# Tuning a nanobody against a Herpetosiphon DUF4878 domain-containing protein

Target sequence: MRFKQLLIGCLLLTLTACGGDDTAPVNQVKAFVAATEERNVDRMIALMVPDMRRDAGWQLRQVMPRIQSIDYQDDQYTLEKIDDGRAYVQVNGILVAQMTDGQTVEYPANQLVELIEQDDGTWLVANSGFEIPNQP

Starting nanobody: QVQLVETGGGLVQAGGSLRLSCAASGNTSSVLSMGWFRQAPGKQRELVAAIIIGDFTSYADSVKGRFTISRDNTKGSVYLQMNSLKPEDTAVYYCAASLSKLLSSSADYWGRGTQVTVSS

Structure prediction before any mutation:
């Protein structure tokens, strides 16, 4: 009785661990948002698929100096789908940014973030709905 | 759907200038970024210049100081002024538009491209 229940529990745990961690894509999006709030371009591009890093890097390095601060408020993260090594995470909340020219941008931030599972099982951002604070 | 049409490509001597134009039509209200990619034979397509809402511009190091991206909001056109052209700038130039603020090879809409050839 206990051996069969232990085997079933162990199998379910291994299937969950082997079938991917449903919290992993959400955690990566949270890390990406945190890197964005820090305006840390190196950390942002490290969380992106390699194909994006070069183009995203020089765009971000030229835009971030125009931004004094970025803060996501009341942010919520919903895993919408995992399909064939792709994950889609909906971010909702309020984006508040202070621009170096003295403007404040505040609006609802709704972003669908696409992530691709890498060969080592990590998830990287592939097509971000990254919100750059500017005129809406 | 958004359609992008490039014009202004051609043959030019090294040191010369060209101005590329990209006309956008269709449901353009959702477009958050536009820019120019180029692809030389045997190479990967690379982003060379991007412009987002608010006229924030950015450039690849290889073209910075020589190329200028601009937008005519009245016409919905995006331009690439290319000065001090080098043979290494020879490529097919593609206009691209995205529903994301960052432009990448995963952009949502692409033009057919225009050939730029820089002779030595």
């Amino acid at each position: 009785m206990r051996f069969k229940q232990l085997l079933i529990g162990c199998l379910l745990l291994t299937l969950t661990a082997c079938g991917g961690d449903d919290t992993a894509p959400v955690n990566q999006v949270k890390a990406f948002v945190a890197a964005t709030e820090e305006r840390n371009v190196d950390r942002m591009i490290a969380l992106m698929v390699p194909d994006m890093r070069r183009d995203a890097g020089w765009q971000l390095r030229q835009v971030m100096p125009r931004i004094q601060s970025i803060d996501y408020q009341d942010d919520q993260y919903t895993l919408e789908k995992i399909d064939d090594g792709r994950a889609y995470v909906q971010v909702n909340g309020i984006l508040v940014a202070q621009m170096t020219d003295g403007q404040t941008v505040e609006y609802p931030a709704n972003q669908l973030v696409e992530l691709i599972e890498q060969d080592d099982g990590t998830w990287l951002v592939a097509n971000s709905g990254f919100e750059i604070p500017n005129q809406p | 759907q958004v359609q992008l049409v490039e014009t202004g490509g051609g043959l030019v001597q090294a040191g010369g200038s060209l101005r590329l134009s990209c006309a956008a039509s269709g449901n353009t209200s959702s477009v958050l970024s536009m820019g120019w990619f180029r692809q030389a034979p045997g190479k990967q397509r690379e982003l060379v210049a991007a412009i987002i809402i608010g006229d924030f511009t950015s450039y690849a190091d290889s073209v910075k100081g020589r190329f200028t991206i601009s937008r005519d909001n009245t016409k919905g056109s995006v331009y690439l002024q290319m000065n001090s052209l080098k043979p290494e700038d020879t490529a097919v130039y593609y206009c691209a538009a995205s529903l994301s603020k960052l432009l990448s090879s995963s952009a949502d809409y692409w033009g057919r491209g225009t050939q730029v050839t820089v002779s030595s």

The site centres on a helical stretch of the target carrying D55, W58, Q59, Q62 and R66. The nanobody's framework and CDR2 lie against it, while CDR3 reaches from target Q59 to the Y107 strand and the loop around S128. Numbering is sequential along each chain and follows no antibody scheme.

All structures and binding outcomes here are computational estimates, and none has been measured.

## Trial 1

In CDR3, K101 hydrogen-bonds to target Y107 and touches I132, while the binder's L103 backbone bonds to target Q59. What does K101→W/L103→H do?

Prediction: The variant scores far below the start. No reliable pose emerges, and the two mutations' effects cannot be separated.

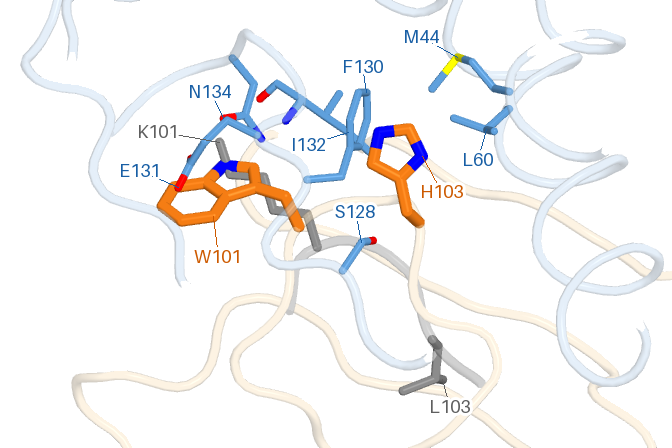
K101→W/L103→H overlaid on the earlier pose, with old side chains gray, new ones orange and target residues, including M44, L60 and F130, blue. Throughout, dashed lines are the polar contacts of just the one model drawn; the text counts only contacts that most of the models share.

## Trial 2

Binder L102 rests against target Q59, L60 and F130, beside the backbone bond from binder L103. How does L102→K/L103→T fare?

Prediction: Predicted affinity is much lower, and the binding position is uncertain. Replacing two leucines with polar residues may cost CDR3 its hydrophobic footing.

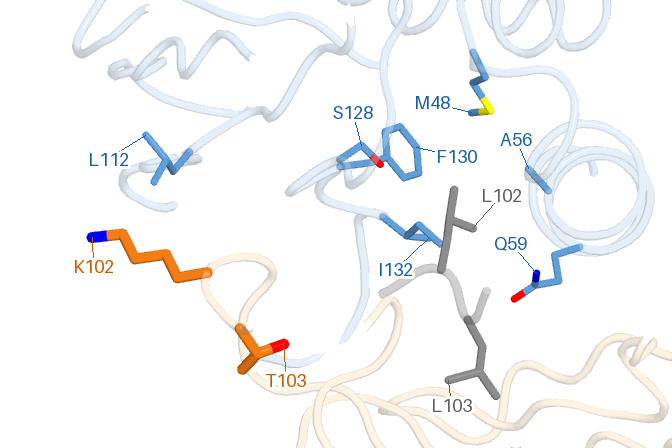
L102→K/L103→T on the earlier pose, near target Q59 and F130.

## Trial 3

In CDR2, F56 lies against target R66 and M99. What follows from F56→L?

Prediction: This is expected to be a stronger binder and becomes the running best. Leucine keeps both contacts and adds target V63 and I67, suggesting that its branched shape fits this largely hydrophobic patch better than a ring. Binder K101 also gains contact with target L95.

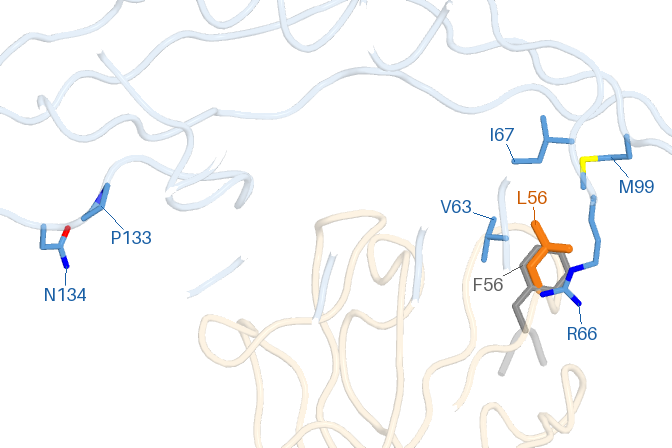
F56→L among target V63, R66, I67 and M99.

## Trial 4

S105 in CDR3 has no steady partner on the target. What happens with S105→R?

Prediction: It scores below the running best. Arginine only grazes target D55, so the added charge apparently earns no useful salt bridge.

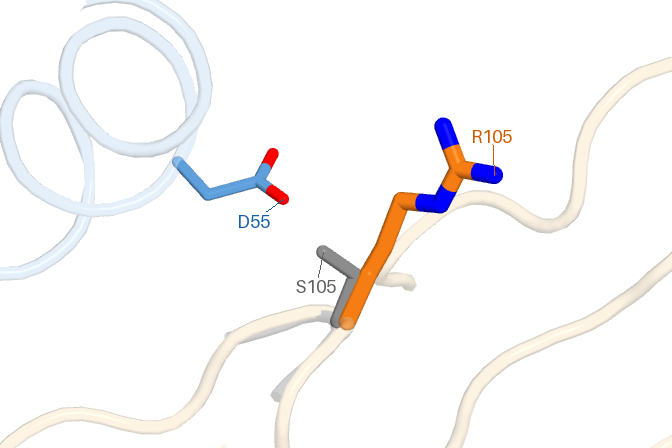
S105→R beside target D55.

## Trial 5

Binder T57 makes a backbone hydrogen bond to target R66, and binder S100 bonds to target S128. How does T57→Y/S100→N compare?

Prediction: Predicted affinity is lower. The tyrosine brushes target Q62, V63 and R66, while the asparagine bonds to the target's N110 backbone and touches Q111. The pose shifts, and lost contacts with target D55, Q59 and L95 may outweigh the gains.

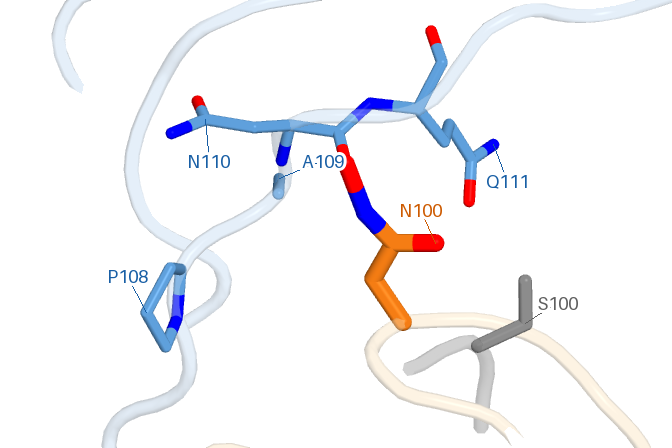
S100→N near target N110 and Q111, with the old binder overlaid on the new pose.

## Trial 6

The backbones of binder G54 and L103 bond to target Y107 and Q59 respectively, while binder S105 lacks a steady contact. What about G54→A/L103→Q/S105→Q?

Prediction: A much weaker binder is expected. Without a dependable pose, contacts cannot tell us which mutation matters.

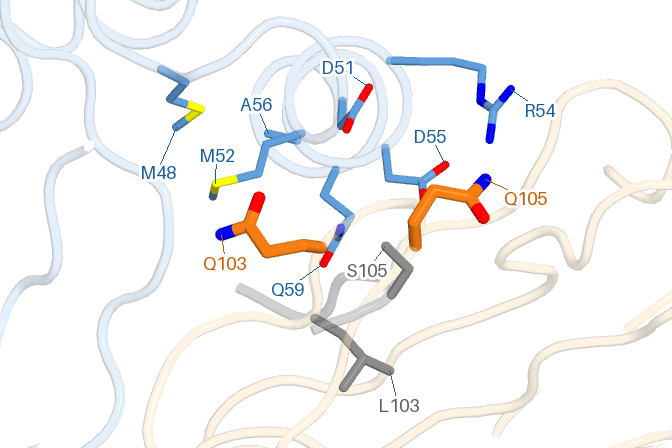
L103→Q/S105→Q on the earlier pose, near target M52, D55 and Q59.

## Trial 7

L32 in CDR1 skims target F130, and binder G54 and L103 make the backbone bonds just described. Where does L32→K/G54→R/L103→F land?

Prediction: It scores far below the running best, with no trustworthy placement. The added charges, the added bulk or both could be responsible.

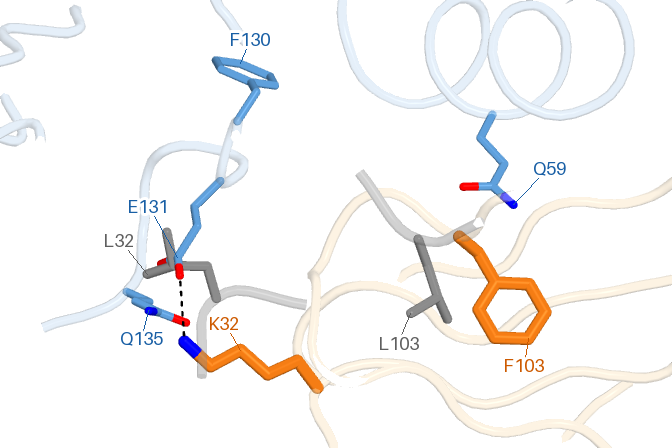
L32→K/L103→F with target Q59, F130 and E131.

## Trial 8

I53 in CDR2 leans on target Y107. What does removing its side chain with I53→G do?

Prediction: Predicted affinity is far lower, and no clear pose forms. In this background, the lost packing or glycine's flexibility may unsettle the interface.

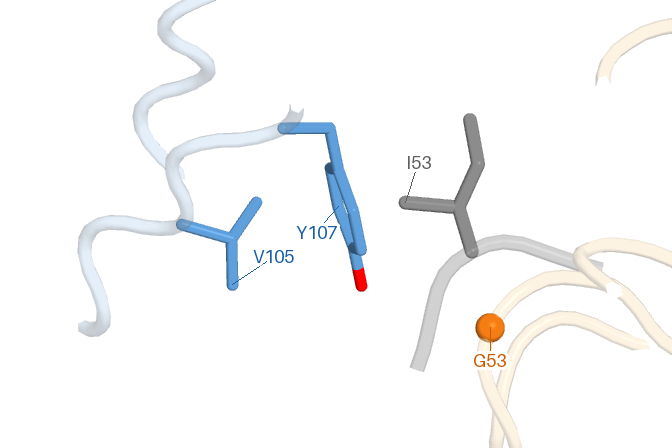
I53→G on the earlier pose, beside target V105 and Y107.

## Trial 9

In CDR3, L103 bonds to target Q59, S106 grazes target A126, and D108 has no steady partner. How does L103→R/S106→N/D108→S fare?

Prediction: This variant is expected to be a far weaker binder and cannot be placed reliably. Replacing L103 is a recurring suspect, though so far always alongside other mutations.

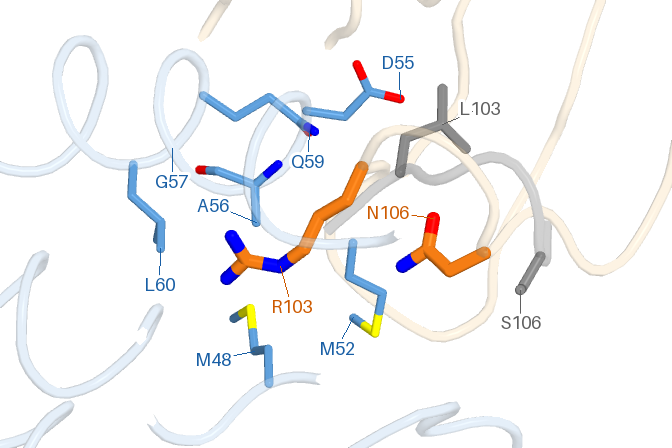
L103→R/S106→N on the earlier pose, near target M52, D55 and Q59.

## Trial 10

Binder I53 contacts target Y107, and binder K101 contacts target L95. What comes of I53→G/K101→F?

Prediction: The pair scores above the running best and is carried forward. The phenylalanine meets target M44, while the glycine hardly reaches target Y107. Binder D55 gains a salt bridge and a backbone bond to target R66.

Since I53→G alone scores far lower, K101→F makes the difference here, plausibly because a ring suits these hydrophobic surroundings better than a charge. Whether the glycine helps is unknown.

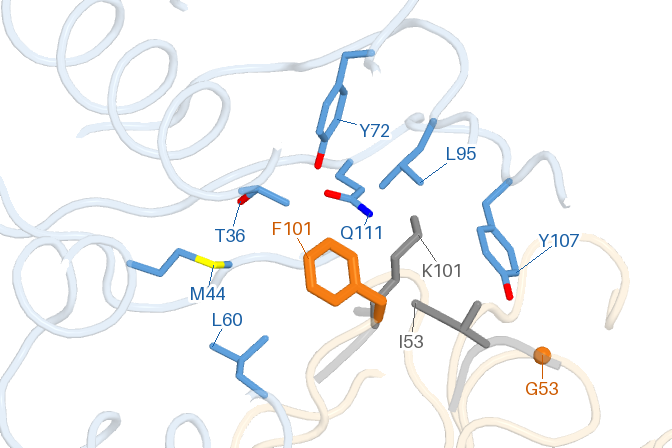
I53→G/K101→F with target M44, L95 and Y107.

## Trial 11

Binder S58 sits against target W58, Q59 and Q62. In CDR3, S100 touches target G129 and D108 has no steady contact. What does S58→A/S100→G/D108→N do?

Prediction: Predicted affinity is higher, and all three mutations join the running best. Alanine keeps the same helix contacts, glycine touches the target only lightly, and asparagine hydrogen-bonds to the target's G129 backbone. Binder L99, F101 and S106 gain contacts with target G129, Y107 and N127 respectively. CDR3 may settle more closely against the target loop, but no single mutation can be credited.

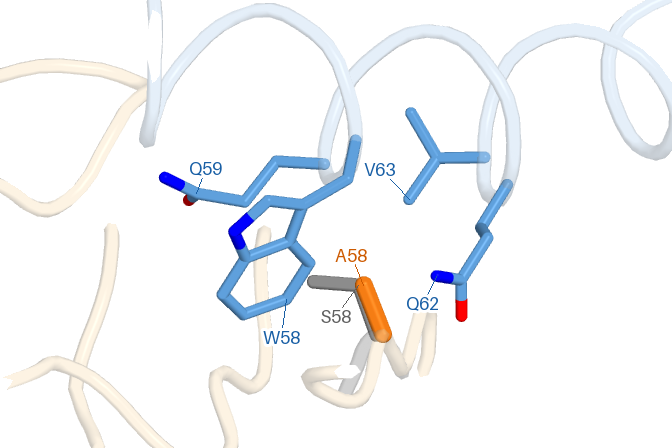
S58→A against target W58, Q59 and Q62.

## Trial 12

Binder L103 still bonds through its backbone to target Q59. What happens with L103→K alone?

Prediction: It scores far below the running best. The pose shifts as lysine reaches target M52 and the A126 backbone, and binder A58, A60 and F101 lose contacts. Leucine probably helps position CDR3, a role its backbone bond alone would not reveal.

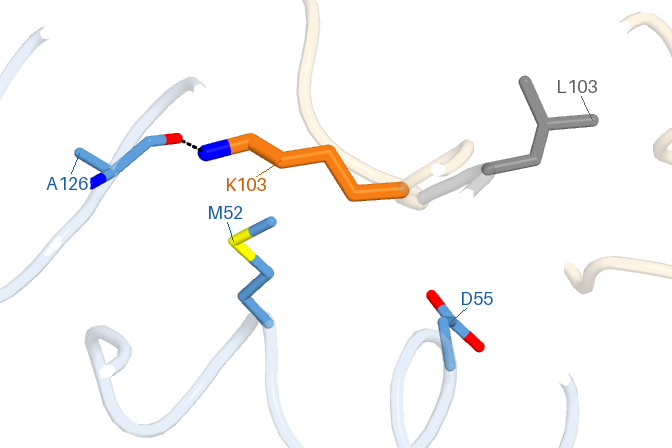
L103→K near target M52, D55 and A126, with the old binder overlaid on the new pose.

## Trial 13

Y59 in CDR2 makes a backbone hydrogen bond to target Q62. How does Y59→M compare?

Prediction: Predicted affinity is essentially unchanged, so the running best keeps tyrosine. Methionine preserves the bond, which suggests that the ring contributes little.

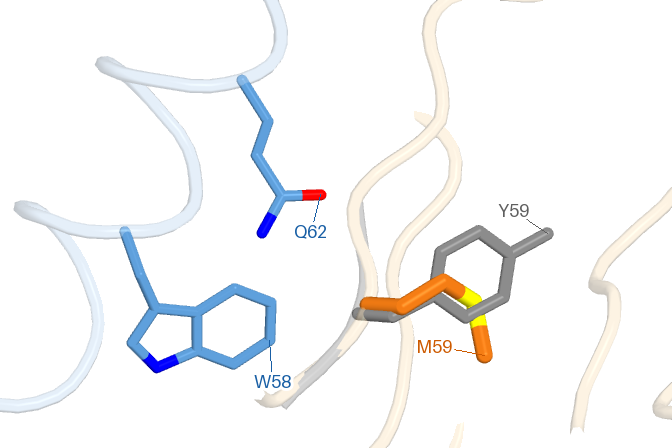
Y59→M beside target W58 and Q62.

## Trial 14

Binder L56 contacts target V63, R66, I67 and M99, while binder G100 skims target Q111, S128 and G129. What follows from L56→P/G100→Y?

Prediction: A far weaker binder is expected. Proline loses target I67 and M99. Tyrosine lies along target Q111 and N127 to G129, but binder F101 trades target L95 and Y107 for L60. Either reduced CDR2 packing or a crowded CDR3 could explain the drop.

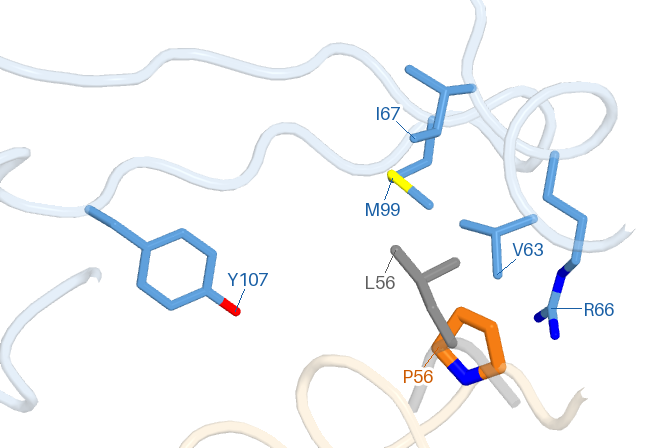
L56→P among target V63, R66, I67 and M99.

## Trial 15

The backbones of binder Y59 and L103 bond to target Q62 and Q59 respectively. Where does Y59→G/L103→F land?

Prediction: Predicted affinity is much lower. Glycine keeps its bond, but phenylalanine only brushes target Q59. The pose shifts and CDR3 loses contacts with target Q59, N127 and G129, hinting that hydrophobicity alone is insufficient at 103, although the glycine may contribute too.

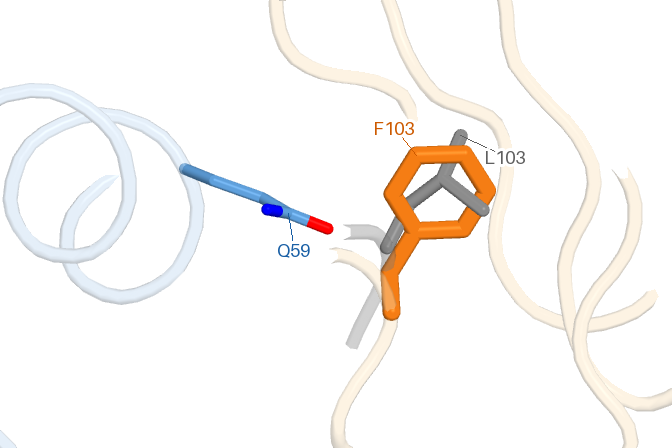
L103→F beside target Q59, with the old binder overlaid on the new pose.

## Trial 16

Binder L56 covers the patch around target I67, and binder N108 bonds to the target's G129 backbone. What about L56→A/N108→K?

Prediction: The pair scores far below the running best. Alanine reaches only target V63, and lysine finds no steady partner. Both losses plausibly matter.

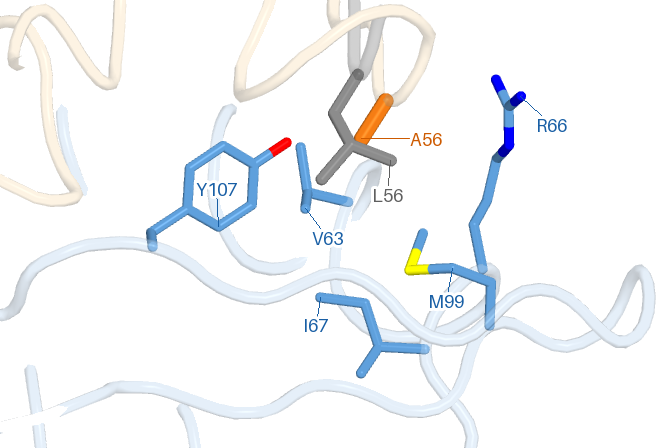
L56→A with target V63, R66, I67 and M99.

## Trial 17

Binder D55 now only grazes target R66, and binder Y59 bonds to target Q62. How does D55→W/Y59→I fare?

Prediction: It is expected to be a weaker binder. Tryptophan gains target M99 and V105, and isoleucine retains the backbone bond, so the contacts leave the decline unexplained.

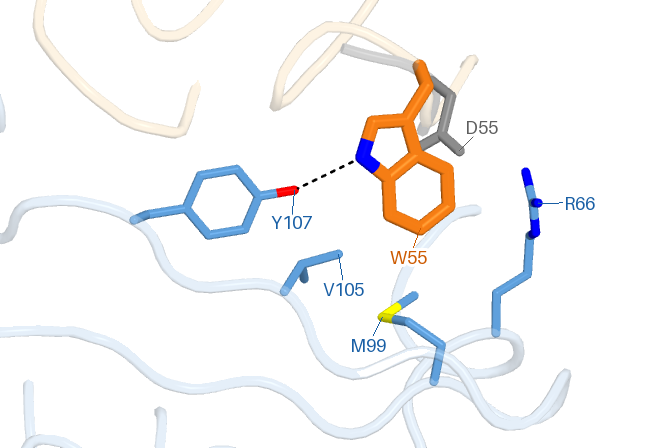
D55→W near target R66, M99 and V105.

## Trial 18

Binder G53 lightly touches target Y107, while Y109 in CDR3 hydrogen-bonds to target E131. What does G53→L/Y109→R do?

Prediction: It scores about level with the running best and is not adopted. Leucine contacts target M99 and Y107, adding a backbone bond to the latter, while arginine rests on target P133 in place of the E131 bond. The pose shifts, and gains and losses may cancel.

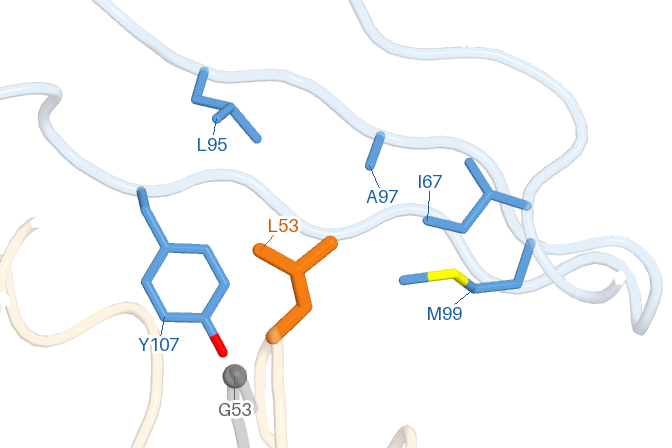
G53→L near target L95, M99 and Y107.

## What the target wants

The overall best comes from trial 11. It carries I53→G/F56→L/S58→A/S100→G/K101→F/D108→N, has a confidently modelled interface and scores far above the start.

Final nanobody: QVQLVETGGGLVQAGGSLRLSCAASGNTSSVLSMGWFRQAPGKQRELVAAIIGGDLTAYADSVKGRFTISRDNTKGSVYLQMNSLKPEDTAVYYCAASLGFLLSSSANYWGRGTQVTVSS

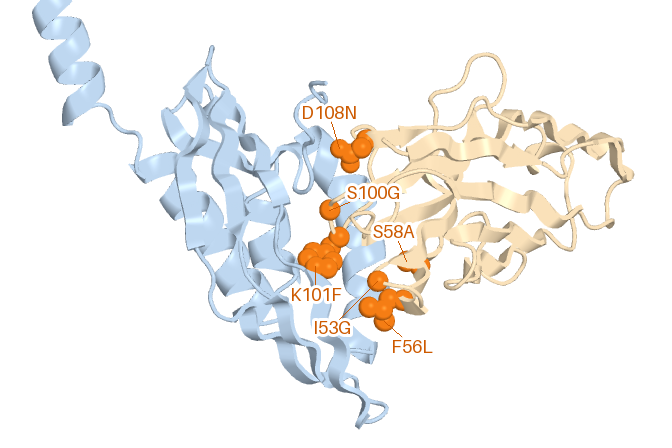
The final complex, with the target pale blue, the binder pale orange and side chains that differ from the start as orange spheres.

The predictions favor compact, nonpolar side chains against the target helix around W58 and Q59, supplied by binder L47, A50, I52, A58, A60 and L102. At binder position 56 they favor leucine, which spans target V63, R66, I67 and M99. At 101 they favor phenylalanine over lysine, facing target L95 and Y107.

Along the target loop from N127 to E131, the favored design offers hydrogen bonds from binder N108, Y109 and the S106 backbone, with packing from L99 and a small residue at 100. The individual value of binder A58, G100 and N108 remains unresolved. Binder position 59 bonds through its backbone and tolerates methionine, while the effect of glycine at 53 depends on the surrounding sequence.

Above all, the predictions favor keeping binder L103: every variant replacing it scores far lower, although only lysine is tested alone. They also argue against arginine at 105 and, less directly, against proline or alanine at 56 and lysine at 102 or 108. A new contact is of doubtful value when it displaces the ones already holding the nanobody in place.